A tryptophan in a loop marks the site on this target, a hydrolase from Alphaproteobacteria, where an 80-residue minibinder is modelled. All structures and outcomes here come from computation, and none has been measured in the laboratory.

Target: MSRPTLIPVADAARAPAPPTPGGTGEEAVDTLARTLWGEARGEPVRGIEAVAAVIVNRVRAAERRGGFWWGGSVVAVCRKPYQFSCWNADDPNRPQLLAVTAADPVFATCLRVARRAVAGLLPDPTGGATHYHALGLHPDWAAGHTPSAEIGRHLFYTTTE

Starting binder: MKALEKLRHYSQGILAIETPLDFVIFMSMVFNKLGIKYDVKKLRKIPKESFKEYLKRIDELIEKGDNKGLEELLRKVASQ

Computed backbone of the complex, before any changes:
């Protein structure tokens, strides 16, 4: 890859802050889209949007705290070990996750959702959720906690109090 | 159980955990990933000054690469 062309001064004045090392807008969109595909490819579009919102909410929560254990960028949150199992080296779906392209209509949808989410243009249907689990599961951490939303086949939860 | 291998990427930011709910969510994830039995009701009752100290020690043990110490501490927290 050649070096990017310099951005004109006027465009730089409206541009967001330069990305941190290891993250770009293109990398964030691609990483998020693959995470959505791995986590929610069987969900309706609203369910894909809800998972994207959770990831954005984690990024924003980390920004407000000066960092947090789940990561502080879209790429870092998606790639945090053991958070989204599709990225685990031993996950049986990992080869398909890496190979999928926009020719797949579901992945094309994930790309469109990811672009809107990274741009800050995706409404949050979850009420600020940072966690979710599939319907029918009863994780111990969720006991006694009221979901903030049910979207597709998932229950969503806020952790801020 | 290889606690250090599974947790070495979490040290940054765990010291920012300030609420019992965030503590329970983080520790439940840790215990489930490592196959450590725990009682979520007891975990919820750990007061803030105690769980902040546990988190500080966990962070220190990860930074030192002390897997045995880390596993011992995690089992102690789980047995509260």

That tryptophan is the target's W69, and binder residues Y10, I17, F26 and M29 gather around it. The binder also reaches the target's R65, its K80 to Y82 loop, and a patch around H131 and W141. Each trial mutates the parent, meaning the best binder so far, and is judged against it.

Trial 1. What does A16N do in the loop after the binder's first helix?

Prediction: Computed binding goes up. Alanine only rests against the target's F68. Asparagine keeps that contact, leans on R65 and hydrogen bonds to the backbone of R65 and G67, so its amide probably helps fasten the two loops together. N16 is carried forward.

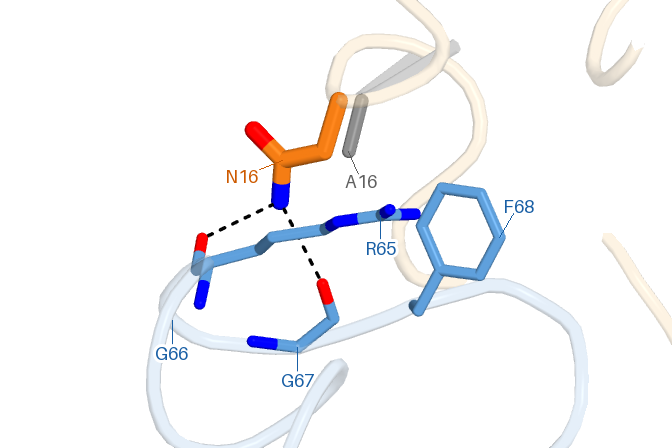
A16N beside target residues R65 to F68, with the old side chain gray, the new one orange and the target blue. The close-ups each come from a single predicted structure, whose polar contacts are dashed; the text goes by what most predictions agree on, which may be fewer bonds.

Trial 2. How does Y10E, in helix 1, fare?

Prediction: Computed binding drops sharply. Tyrosine lies against the target's W69 and K80 and hydrogen bonds to the P81 backbone, whereas the glutamate variant cannot be placed reliably. A carboxylate is presumably a poor substitute for a broad ring. The parent stands.

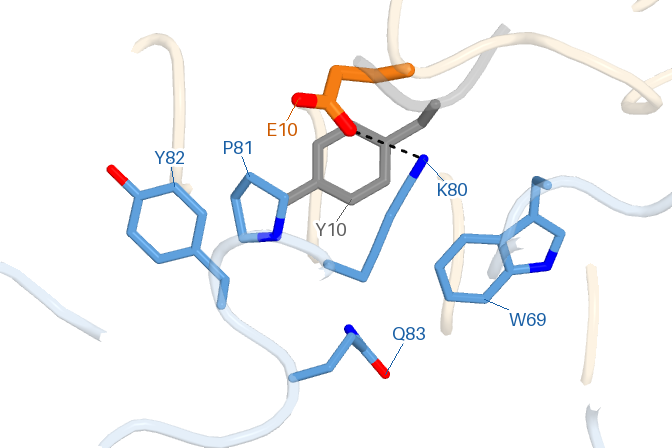
Y10E with target residues W69 and K80 to Q83.

Trial 3. What follows from N16I in the binder's loop?

Prediction: By the model, this variant is far less likely to bind. It has no dependable bound structure, so its contacts are unknown. Isoleucine's side chain cannot reproduce the hydrogen bonds to the target's R65 and G67 backbone, and its branching may also fit the loop poorly. N16 stays.

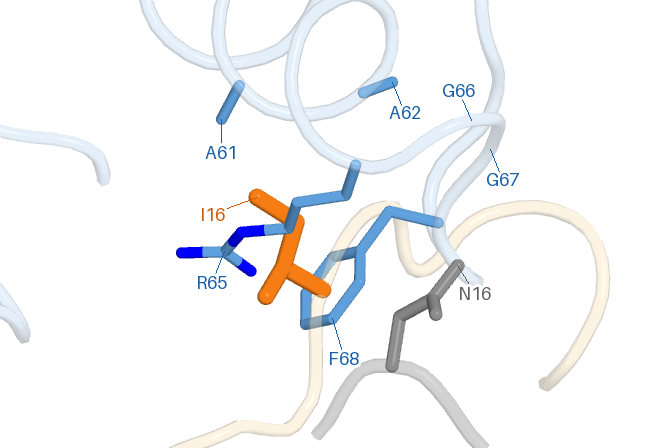
N16I laid onto the parent's pose, near target residues R65 to F68.

Trial 4. What happens when helix 2 takes both I25S and S28T?

Prediction: Computed binding rises. Isoleucine sits against the target's H131 and W141; serine still meets W141 and now hydrogen bonds to H131. Binder S28 has no lasting partner, while threonine grazes the target's D140 and W141. The new hydrogen bond may help, but neither mutation is tested alone. Both enter the parent.

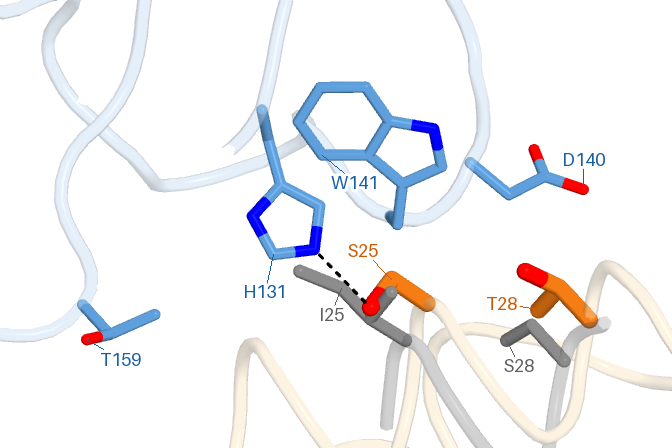
I25S and S28T with target residues H131, D140, W141 and T159.

Trial 5. Does D22E, which lengthens an acid on helix 2, matter?

Prediction: The design becomes more likely to bind, by the model. Either acid forms a salt bridge with the target's R65 and touches F68 and T159. Nearby, the backbone of binder N16 gains a hydrogen bond to target R65, and binder T19 gains one to the backbone of target T159. Perhaps the longer reach lets the loop settle. E22 is kept.

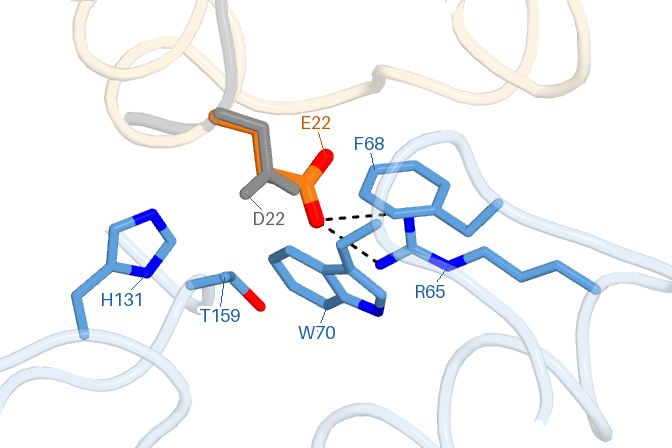
D22E with target residues R65, F68 and T159.

Trial 6. What is the effect of I14Y in the binder's loop?

Prediction: Computed binding falls steeply. Both side chains merely brush the target's W69, but their neighbours shift. Binder Y10 loses its packing on the target's W69 and K80, and binder H9 loses its backbone hydrogen bond to K80. New contacts from binder Y10 and Q12 apparently fail to compensate. I14 remains.

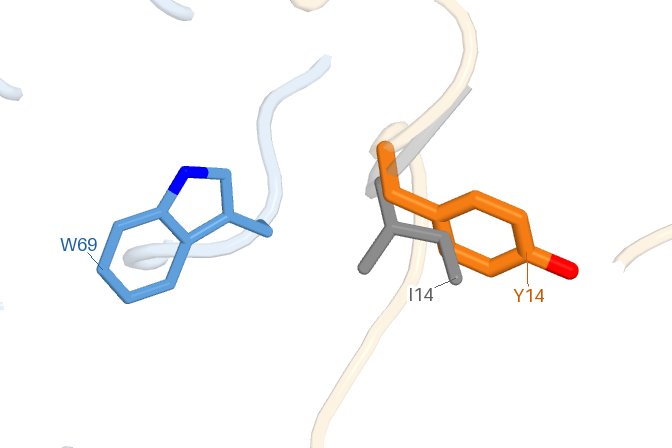
I14Y beside target residue W69.

Trial 7. What comes of Y10F, which removes a hydroxyl from helix 1?

Prediction: Computed binding goes up by a large margin. Phenylalanine keeps the ring's contacts with the target's W69, K80 and Y82 and gives up the hydrogen bond to P81. The contacts alone do not explain the gain; possibly, stripping water from the hydroxyl costs more than its bond repays. F10 joins the parent.

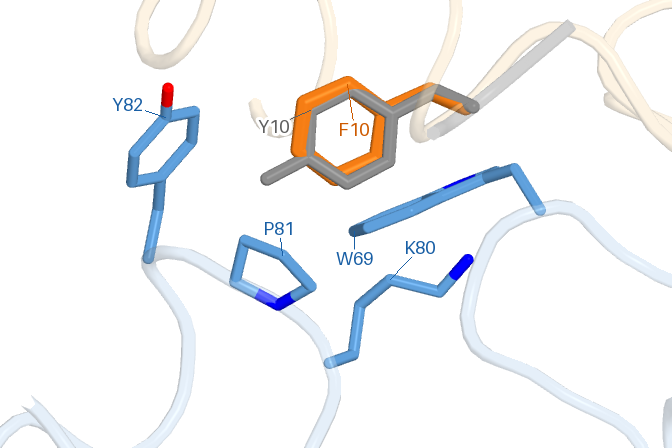
Y10F among target residues W69, K80, P81 and Y82.

Trial 8. How does the binder respond to K6L in helix 1 together with K33V in helix 2?

Prediction: It is more likely to bind, by the model. Leucine packs against the target's Y82, which K6 only skims in the parent, and valine preserves the contact K33 makes with that ring. Nonpolar side chains plausibly suit an aromatic surface better than lysines do, though the credit cannot be divided. Both are carried forward.

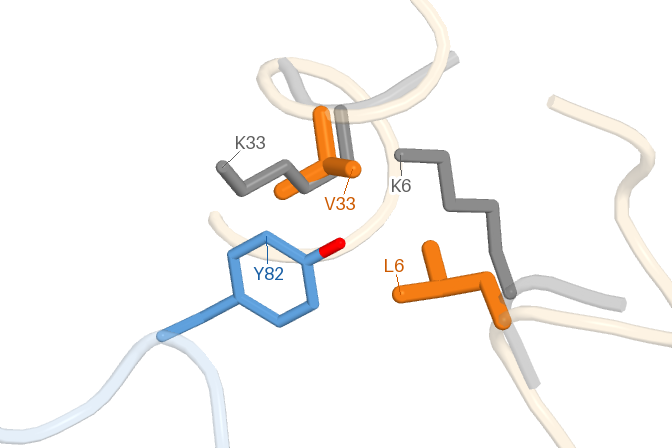
K6L and K33V around target residue Y82.

Trial 9. What if F10Y in helix 1 is paired with I14E in the loop?

Prediction: Computed binding goes down. Tyrosine regains the hydrogen bond to the target's P81 but leaves Y82, and glutamate makes only glancing contact with G66 to W69. The backbone hydrogen bond between binder Q12 and target W69 also disappears. Trial 7 suggests that the hydroxyl contributes to the loss; the glutamate's share is unknown. Neither is kept.

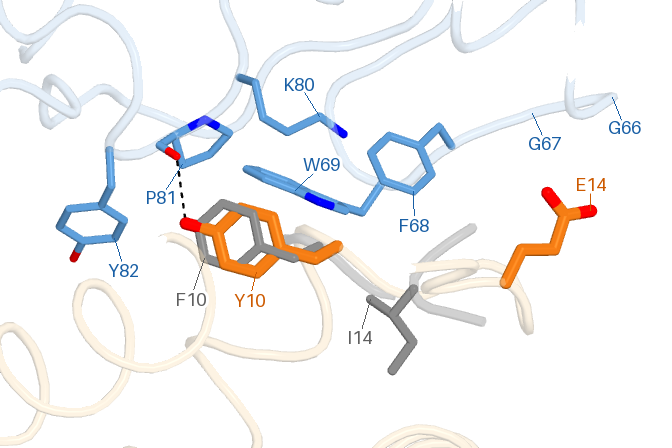
F10Y and I14E near target residues G66 to W69 and K80 to Y82, with the parent laid onto the new pose.

Trial 10. Where does R44L, in helix 3, leave the design?

Prediction: It is less likely to bind, by the model. Arginine lies against the target's A143 and hydrogen bonds to its backbone. Leucine hardly reaches A143 or H145, and its side chain cannot donate a hydrogen bond, which probably accounts for the decline. R44 stays.

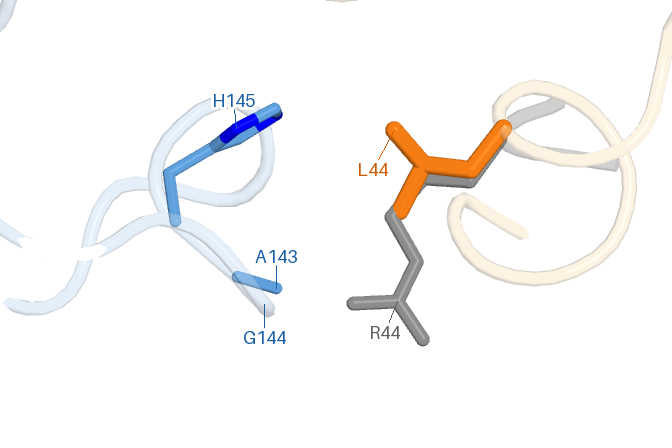
R44L with target residues A143, G144 and H145.

Trial 11. What do Q12D in the loop and F51W in helix 4 do together?

Prediction: Computed binding is about the same. Binder position 12 pairs with the target's W69 backbone to backbone, which aspartate does just as glutamine does. Neither ring at binder position 51 keeps in touch with the target. The parent is unchanged.

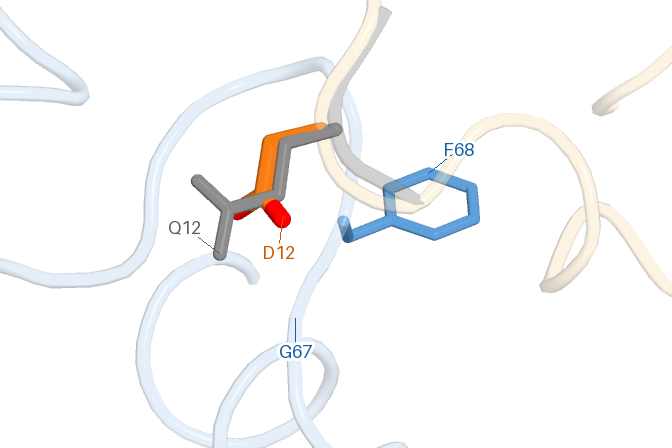
Q12D beside target residues G67 and F68.

Trial 12. How does R44Y in helix 3 compare with the parent?

Prediction: The two are about equally likely to bind, by the model. Tyrosine trades arginine's hold on the target's A143 for packing on W141 and H145, with hydrogen bonds to the W141 backbone and to H145. Set beside leucine, this suggests that the position wants reach and a polar tip. R44 is retained.

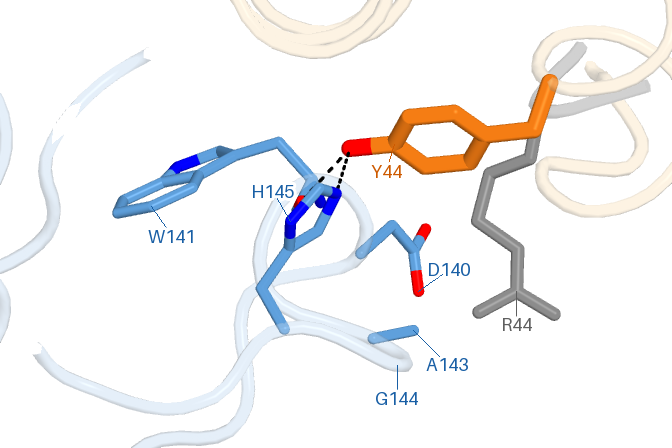
R44Y with target residues W141, A143 and H145.

Trial 13. What results from G13A in the loop plus V24Y in helix 2?

Prediction: Computed binding goes far down. Alanine presses on the target's F68 and W69, which glycine scarcely meets, and tyrosine adds H145 to valine's contact with W141. Yet binder Q12 loses its backbone pairing with target W69, and binder F10 parts from target Y82. Added bulk may displace the binder, but either mutation could be responsible. Both are dropped.

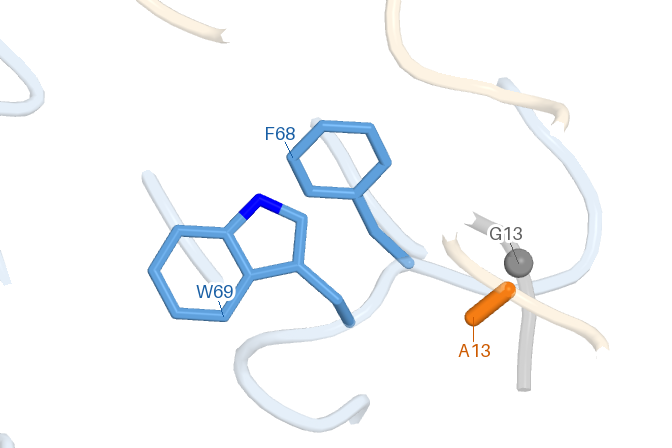
G13A near target residues F68 and W69, with the parent laid onto the new pose.

Trial 14. What does S25F do on helix 2?

Prediction: Computed binding holds roughly level. Serine's hydrogen bond to the target's H131 is gone, while phenylalanine spreads across W69, Q83, H131 and W141. Wider packing seems to offset the lost bond, so small size is evidently not required here. S25 remains.

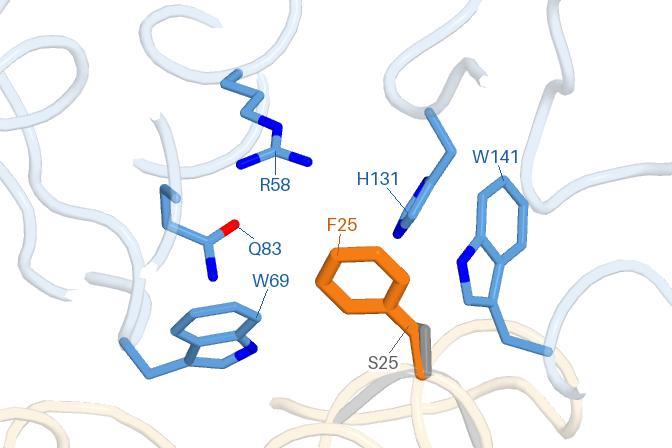
S25F among target residues W69, Q83, H131 and W141.

Trial 15. What is the effect of V40A in helix 3?

Prediction: Computed binding is essentially unchanged. Alanine touches the target's D140 as valine does, suggesting that the extra methyl groups add little. The hydrogen bond from binder R44 to target A143 lapses without evident cost, so that bond alone may not explain trial 10. The parent keeps V40.

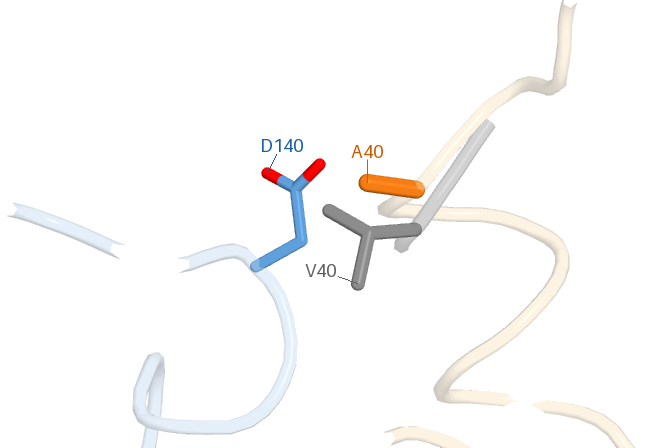
V40A beside target residue D140.

The best design overall is the one from trial 8, carrying K6L, Y10F, A16N, D22E, I25S, S28T and K33V. Its computed binding is far above that of the starting binder, and its interface is predicted with confidence.

Final binder: MKALELLRHFSQGILNIETPLEFVSFMTMVFNVLGIKYDVKKLRKIPKESFKEYLKRIDELIEKGDNKGLEELLRKVASQ

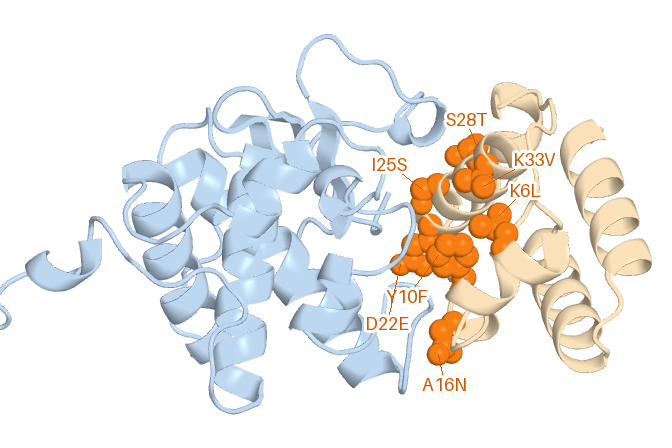
The final complex, with the target pale blue, the binder pale orange and side chains that differ from the start as orange spheres.

Against this target, the predictions favor nonpolar cover for W69 and Y82. Phenylalanine at binder position 10 touches both, supported by I17, F26, M29 and the jointly introduced L6 and V33. They also favor polar partners for the target's R65 region: asparagine at binder position 16 to bond with the backbone, and glutamate at 22 for the salt bridge. Binder position 44 does best with a long side chain that can hydrogen bond, while 25 accepts serine or phenylalanine and 40 valine or alanine.

The predictions argue against an acid or a ring hydroxyl at binder position 10, isoleucine at 16 and leucine at 44. Positions 13 and 14, in the loop facing the target's W69, call for caution, since every variant that alters them, alone or with another mutation, lowers computed binding.